# Nanobody substitutions against a Klebsiella FimD/PapC C-terminal domain-containing protein

Target sequence: MKISYQARQGYPLLITVTGAAHPLPFGTEVHDASGRTVGYVGQGGQIYARVEQVRGVLTVRAGEQSCRLAYVLSNGQAETLEQLSLRCE

Starting nanobody, numbered sequentially like the target: QVQLQESGGGLVQAGGSLRLSCAASGSISSIYLVGWYRQAPGKQRELVAVIFEGIKSYADSVKGRFTISRDNAKNTVYLQMDSLRPEDTAVYYCNAHSLGGGGAKYWGQGTQVTVSS

Predicted complex (target, then binder):
């Protein structure tokens, strides 16, 4: 019944961050490699993002702390929320 | 080409409740994340609540008192604010992110919430 002739773009991610010296503050912006805002730090320090590539790097900067989060999607399906655990580098 | 209109602000006594609405119109099929921000005089704008793919998240300062929700049939996102405190006094803005490259952000004009003691 529901037919979408407009393909969904991007891949929704829920990211658990490990290895951060301090919890990432709620509301901190998450950027892709081109500097575009693609998500935010949510409750519990998890990141909500939608990315256009099945692999890439996300950056979160919170005061003196900066996290580089490299990801590779296992499903690559736009309608499926992909949950990742990524180390803050 | 997204327009956001906030409503529901006003003056309320501490302990009271308000329900804010953010109605979206235009090219809204690509919106995947909606947030409520607030800005008090002399302070930076802060995120208070967000809804992303049905997942709801809140700043610690409002957790347990504020509830974000979405009515897809009305293209409207709500912020139910209970147990209001004077420190919740601010202009509240809704913000939407669209698909197609995470840079497209849309803001409403804001609605004033004033909580008297």
């Amino acid at each position: 019944m529901k037919i979408s002739y407009q393909a969904r773009q991007g891949y929704p991610l829920l990211i658990t961050v490990t290895g951060a010296a301090h919890p990432l503050p709620f509301g901190t912006e998450v950027h892709d490699a081109s500097g575009r805002t693609v998500g935010y730090v949510g409750q519990g320090g998890q990141i909500y993002a939608r990315v256009e590539q099945v692999r890439g790097v996300l950056t979160v900067r919170a005061g003196e702390q900066s996290c580089r989060l490299a990801y590779v999607l296992s499903n690559g399906q736009a309608e499926t929320l992909e949950q990742l655990s990524l180390r803050c580098e | 080409q997204v327009q956001l209109q906030e409503s529901g602000g006003g003056l309320v006594q501490a302990g009271g409740s308000l329900r804010l609405s953010c109605a979206a119109s235009g090219s809204i099929s690509s919106i995947y994340l909606v947030g409520w921000y607030r800005q008090a005089p002399g302070k930076q704008r802060e995120l208070v609540a967000v809804i992303f793919e049905g997942i709801k998240s809140y700043a610690d300062s409002v957790k347990g008192r504020f509830t974000i929700s979405r009515d897809n049939a009305k293209n409207t996102v709500y912020l139910q604010m209970d147990s209001l405190r004077p420190e919740d006094t601010a202009v509240y803005y809704c913000n939407a992110h669209s698909l197609g490259g995470g840079g497209a952000k849309y803001w409403g004009q804001g609605t004033q919430v004033t909580v008297s003691s």

All structures and outcomes were computed rather than measured, with each substitution's effect inferred from how a prediction model judged the interface.

## F52T

According to the prediction, F52T made the binder worse at holding the target. Phe52 in CDR2 had rested against the target's Pro12, Tyr48 and Ala49, whereas threonine reached only Tyr48, and the binder shifted position. The small, polar side chain probably could not cover this largely nonpolar patch. The starting design remained the reference, the best design so far.

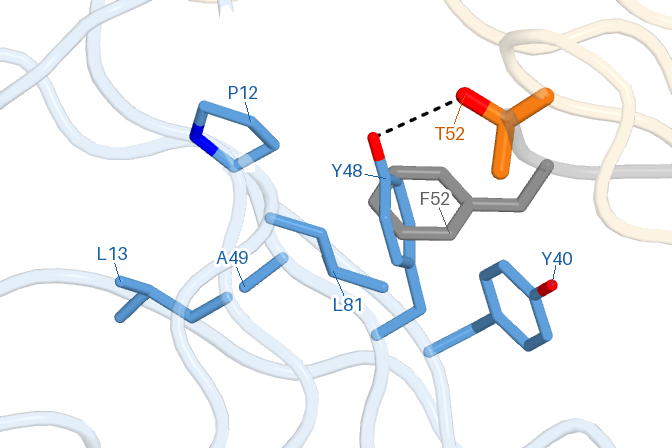
F52T near the target's Pro12, Tyr48 and Ala49, with the old side chain in gray, the new one in orange and target residues in blue. The close-ups each come from a single predicted structure, whose polar contacts are dashed; a bond that most other predictions lack is treated as absent in the text.

## E53D and H97R

For E53D with H97R, the computed consequence was weaker binding. In CDR2, the shorter Asp53 kept the salt bridge to the target's Arg50 but lost glutamate's contact with Pro12. In CDR3, His97 had touched and hydrogen-bonded to the target's Tyr40; arginine instead formed a salt bridge with Glu29 and a hydrogen bond with Thr37.

The binder shifted, and its Phe52 also left the target's Pro12. The new polar contacts apparently did not repay these losses, though neither substitution could be blamed individually. Both were dropped.

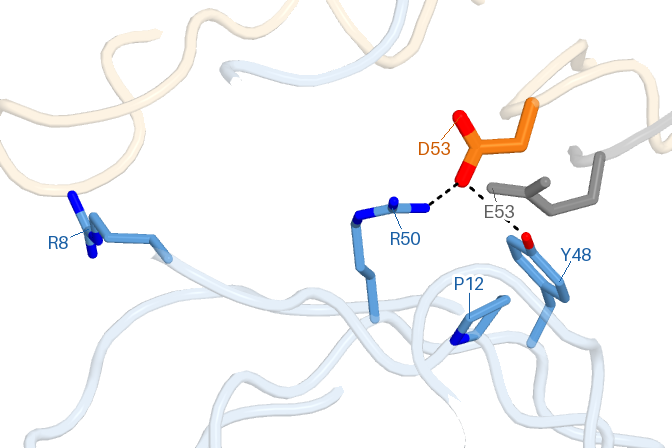
E53D near the target's Arg8, Pro12, Tyr48 and Arg50.

## I31S, I55L and G103N

With I31S, I55L and G103N in place, the reference was outperformed as a predicted binder. In CDR2, Ile55 had touched only the target's Tyr48, while leucine also reached Leu14 and Leu81. Branching farther from the backbone may have let it fill this hydrophobic patch more fully.

In CDR1, Ser31 met the target's Arg50, where isoleucine had made no lasting contact. Position 103 in CDR3 only grazed the target's Arg36 and Thr37, before and after. The credit could not be divided, and all three substitutions entered the new reference.

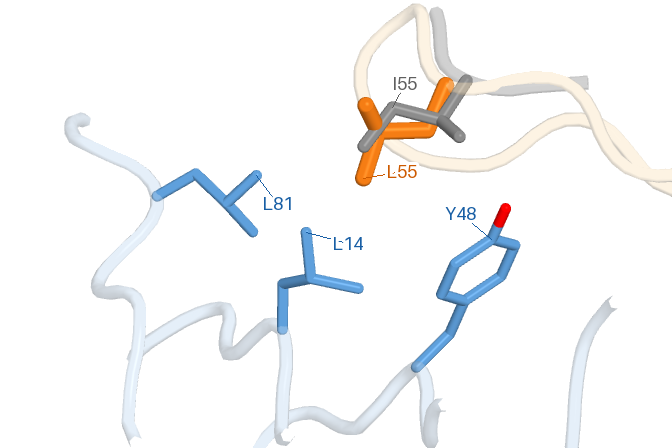
I55L beside the target's Leu14, Tyr48 and Leu81.

## G54R

Predicted binding after G54R was weaker. Neither glycine nor arginine at this CDR2 position made a lasting contact with the target, so the contacts did not explain the result. The loop may have needed a backbone shape that glycine adopts more easily. Gly54 was retained.

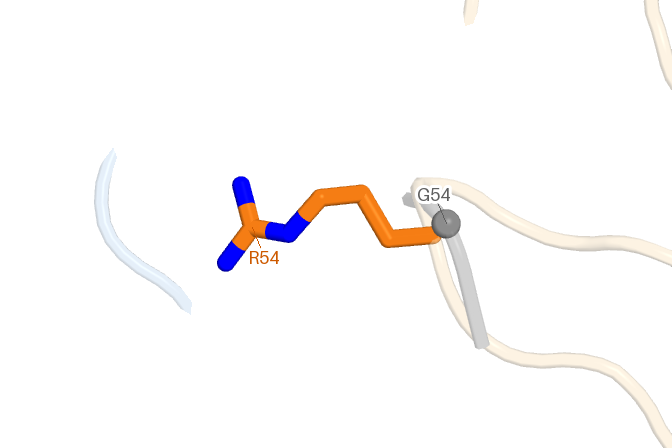
G54R, with no target residue close enough to be drawn.

## G100V

The model indicated that G100V made the binder better at holding the target. Gly100 in CDR3 had offered a backbone hydrogen bond to the target's Arg36. Valine gave this up and settled against Arg50, Val51 and Glu52. The binder's Ser31 also gained a backbone hydrogen bond to the target's Arg50, and its Leu99 gained contact with that arginine while leaving Gly39.

Charged side chains have nonpolar stems, which valine could plausibly cover, and it may also have steadied a glycine-rich loop. This mutant became the reference.

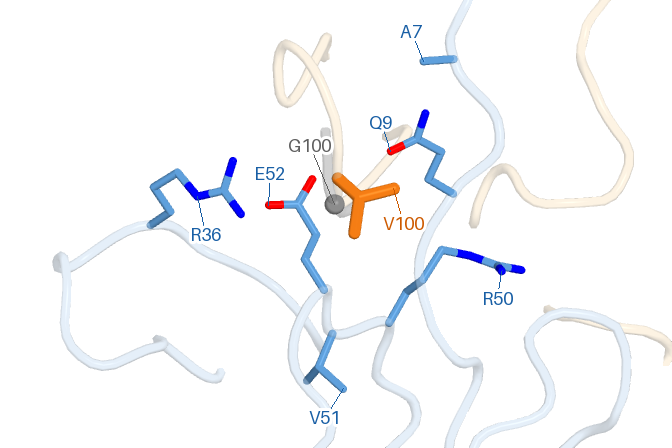
G100V near the target's Arg36, Arg50, Val51 and Glu52.

## K56T and S57G

The modelled effect of K56T with S57G, both in CDR2, was improved binding. Lys56 had only brushed the target's Gln43 and Tyr48, whereas Thr56 hydrogen-bonded to Tyr48 through its own backbone. Ser57 had touched the target's Phe26, Gly42, Gln43 and Tyr48, with hydrogen bonds to Tyr48 and the Gln43 backbone. Glycine kept only faint contact.

Removing the serine side chain may have let the binder's backbone sit more favorably against the target, although neither substitution was tested alone. The binder's Phe52 also gained contact with the target's Arg50. The pair was carried into the reference.

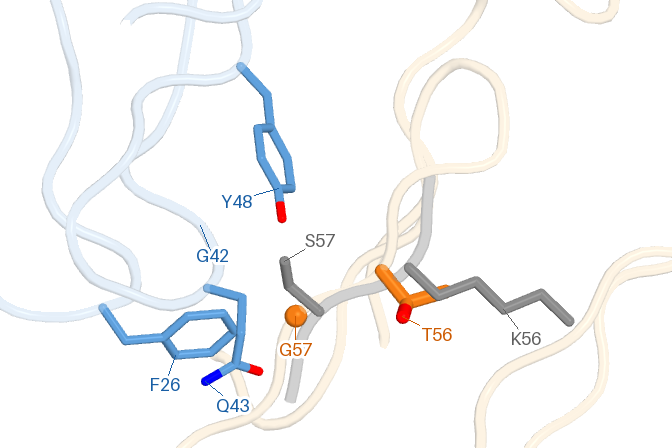
K56T and S57G beside the target's Phe26, Gly42, Gln43 and Tyr48.

## L33T and Y58F

When L33T and Y58F were introduced, the reference remained by far the better predicted binder. Thr33 in CDR1 still touched the target's Tyr40, as leucine had, and Phe58 in CDR2 kept tyrosine's backbone hydrogen bond to Gln43. Elsewhere, the binder's Ser31 lost its hydrogen bond to the target's Arg50, and its Val50 left Tyr48.

Threonine may have covered the Tyr40 ring less well than leucine, but the contacts did not readily explain so large a decline. Neither substitution was kept.

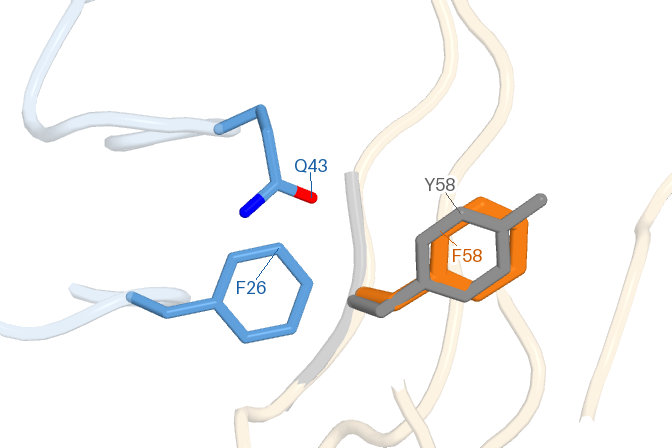
Y58F near the target's Phe26 and Gln43.

## L99Y

Computed binding after L99Y was much weaker. Leu99 in CDR3 had nestled among the target's Val38, Gly39, Tyr40 and Arg50, while tyrosine found no stable contact. The binder's neighboring Val100 lost the target's Arg50 and Glu52, and its Ser31 lost the hydrogen bond to Arg50. The long, rigid ring probably did not fit the leucine's site and displaced the loop. The reference kept Leu99.

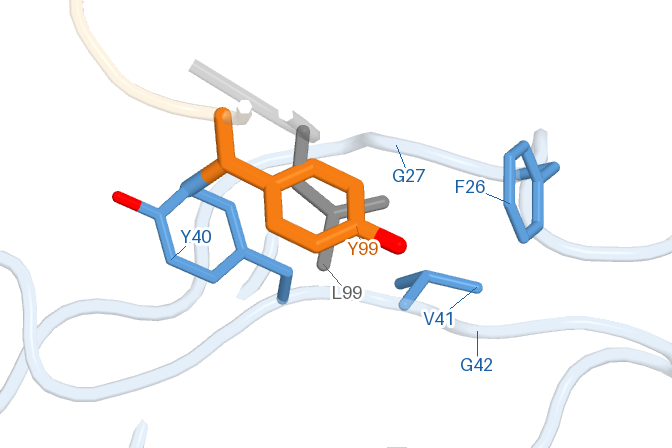
L99Y, with the old binder laid onto the new pose and the target's Phe26, Gly27, Tyr40, Val41 and Gly42 drawn.

## F52E and L99V

According to the prediction, F52E with L99V left the binder far worse at holding the target. The model could not place this mutant reliably, so its contacts could not be read. Glutamate put a charge where the binder's Phe52 had covered the target's Pro12, Tyr48, Ala49 and Arg50, and valine shortened the side chain that had reached Val38 through Tyr40. Either might have disrupted nonpolar packing, and both were discarded.

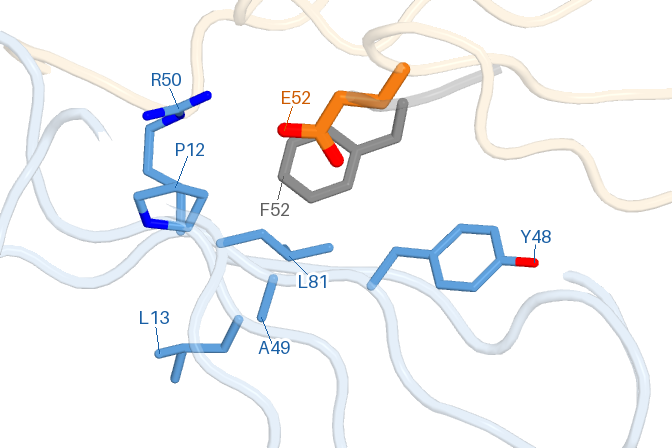
F52E near the target's Pro12, Tyr48, Ala49 and Arg50, with the mutant laid onto the reference pose.

## G57H, Y58F and A59H

For G57H, Y58F and A59H together, the predicted consequence was a large loss of binding. No dependable arrangement of the complex emerged. In the reference, this CDR2 stretch ran close to the target: Gly57 skimmed its Phe26, Gln43 and Tyr48, the Tyr58 backbone bonded to its Gln43, and Ala59 touched its Phe26. Two histidine rings may have crowded that space, though a role for Y58F could not be excluded. The reference was unchanged.

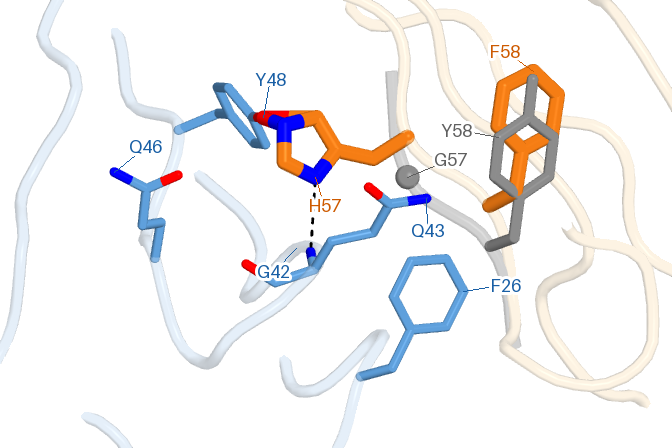
G57H and Y58F near the target's Phe26, Gly42, Gln43, Gln46 and Tyr48.

## F52H, G57Q and L99I

Set against the mutant carrying F52H, G57Q and L99I, the reference was expected to bind much better. The mutant's placement was too uncertain to interpret. Histidine brought polarity to the ring facing the target's Pro12 and Tyr48, glutamine added bulk near its Phe26 and Gln43, and isoleucine moved the branch point of the side chain facing its Val38 through Tyr40. Any of these could have contributed, and none was kept.

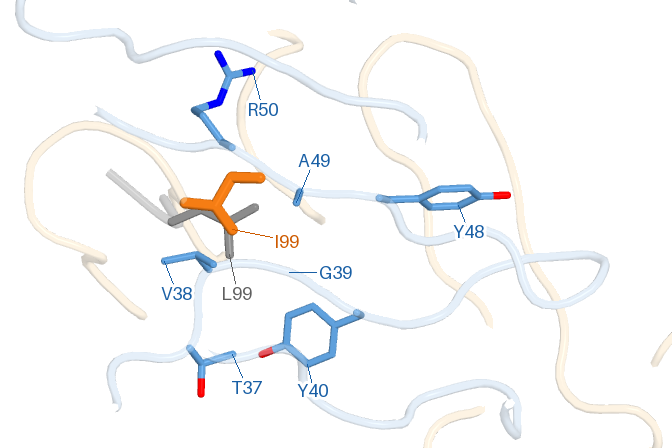
L99I near the target's Val38, Gly39, Tyr40 and Arg50, with the mutant laid onto the reference pose.

## S31T, L55Y and G102W

Predicted binding after S31T, L55Y and G102W was about the same. Thr31 preserved serine's backbone hydrogen bond to the target's Arg50 and also leaned against that residue. Tyr55 met the target's Leu14, Tyr48 and Leu81, just as leucine had. Trp102 in CDR3, like the glycine before it, hardly reached the target's Arg36.

These positions seemed to tolerate larger side chains, although offsetting effects were possible. With no clear gain, the reference stood.

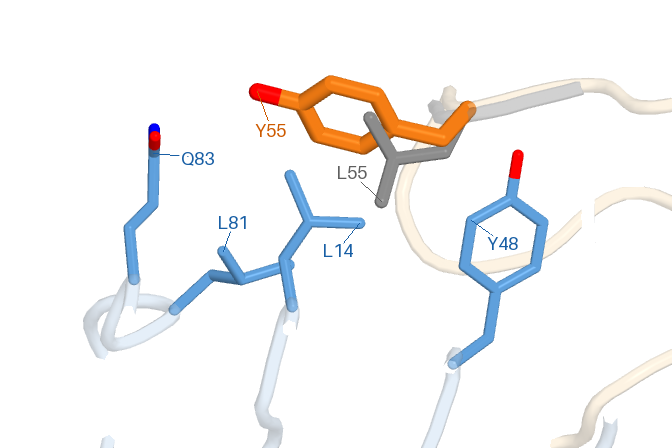
L55Y beside the target's Leu14, Tyr48, Leu81 and Gln83.

## S31Y and E53S

The model indicated that S31Y with E53S made the binder much worse at holding the target. Tyr31 lost serine's backbone hydrogen bond to the target's Arg50 and only brushed Arg50 and Glu79. Ser53, short and uncharged, lost both glutamate's salt bridge to Arg50 and its contact with Pro12. Removing both polar links to the same arginine probably explained the decline, and the pair was rejected.

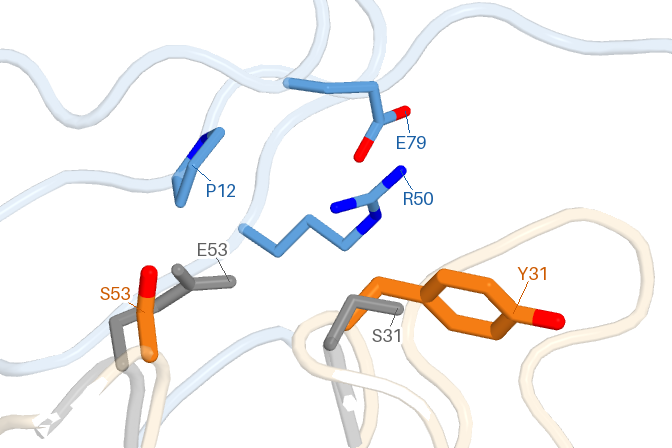
S31Y and E53S near the target's Pro12, Arg50 and Glu79.

## L99V

For L99V alone, the computed consequence was far weaker binding. The model found no reliable placement for this mutant. Valine is one carbon shorter than leucine and branches nearer the backbone, so it probably could not fill the site formed by the target's Val38, Gly39, Tyr40 and Arg50.

Since tyrosine had also fared badly here, shape appeared to matter beyond hydrophobicity. L99V was also sufficient to account for its earlier result with F52E, leaving that glutamate's own effect unknown. Leu99 stayed.

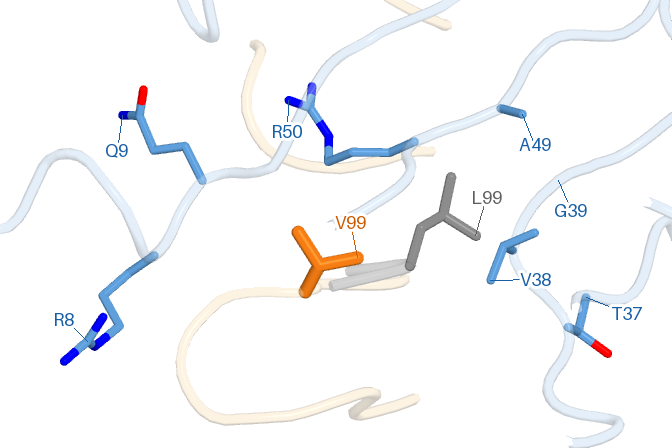
L99V near the target's Val38, Gly39 and Arg50, with the mutant laid onto the reference pose.

## V50Y and L55F

With V50Y and L55F introduced in CDR2, the reference was much the stronger predicted binder. The binder's Val50 had touched the target's Phe26 and Tyr48; tyrosine kept Phe26 but traded Tyr48 for Gly42. Phe55 retained leucine's contacts with the target's Tyr48 and Leu81 but missed Leu14. The binder's Phe52 and Glu53 both left the target's Pro12, and its Ser31 lost the hydrogen bond to Arg50.

Because a ring at position 55 had been tolerated earlier, crowding by Tyr50 was the likelier, though unproven, cause. Both substitutions were dropped.

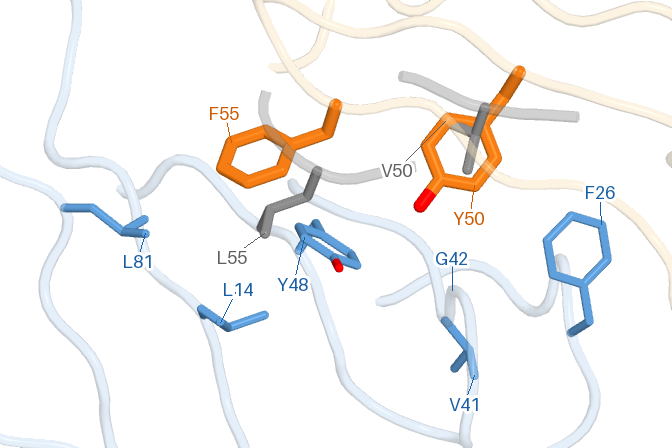
V50Y and L55F near the target's Leu14, Phe26, Gly42, Tyr48 and Leu81.

## F52Y and H97W

Modelled binding after F52Y and H97W was far weaker, and the binder could not be positioned with confidence. Tyrosine added a hydroxyl to the ring lying against the target's Pro12, Tyr48, Ala49 and Arg50. Tryptophan enlarged the side chain that had touched the target's Thr37 and hydrogen-bonded to its Tyr40. Either site may have lacked room, and the reference was retained.

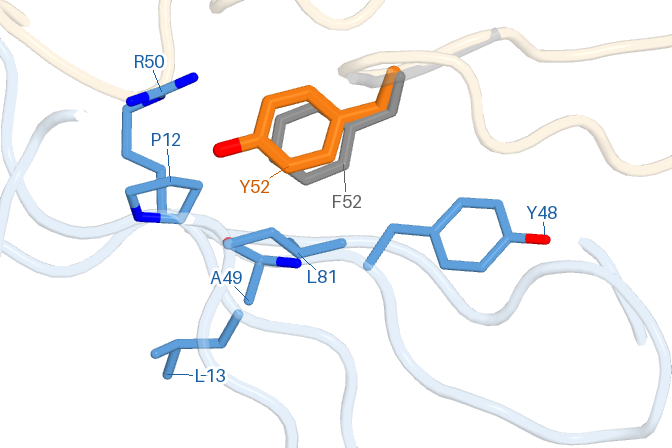
F52Y near the target's Pro12, Tyr48, Ala49 and Arg50, with the mutant laid onto the reference pose.

## What the predictions favored

The best design carried I31S, I55L, K56T, S57G, G100V and G103N. It was predicted to bind far better than the starting nanobody, with a confidently modelled interface.

Final sequence: QVQLQESGGGLVQAGGSLRLSCAASGSISSSYLVGWYRQAPGKQRELVAVIFEGLTGYADSVKGRFTISRDNAKNTVYLQMDSLRPEDTAVYYCNAHSLVGGNAKYWGQGTQVTVSS

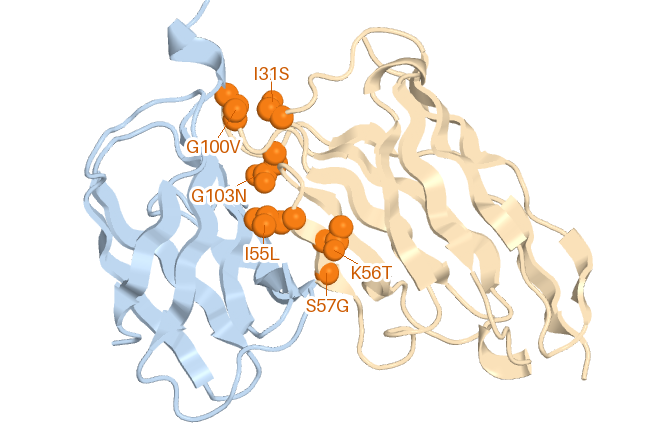
The whole final complex, with the target in pale blue, the binder in pale orange and side chains that differ from the start as orange spheres.

The predictions favored closely fitted hydrophobic side chains on the target's strands and neighboring loops. The clearest single-substitution evidence supported the binder's Leu99 against the target's Val38 through Tyr40, its Phe52 over Pro12, Tyr48 and Ala49, and its Val100 beside Arg50 and Glu52. Combined substitutions suggested leucine or tyrosine at binder position 55, facing the target's Leu14, Tyr48 and Leu81, and the binder's Leu33 against Tyr40.

Polar contacts complemented this packing. The target's Arg50 was best served by the binder's acidic Glu53 and a small residue at position 31, and the target's Tyr40 by a hydrogen bond from His97. The binder's backbone at positions 56 and 58 bonded to the target's Tyr48 and Gln43, with small side chains favored nearby at 50, 57 and 59.

The predictions argued against shortening or enlarging the binder's Leu99, shrinking Phe52 or replacing Gly54 with arginine. Less certainly, they disfavored bulk at binder positions 31, 50, 57, 59 and 97, and loss of the negative charge facing the target's Arg50.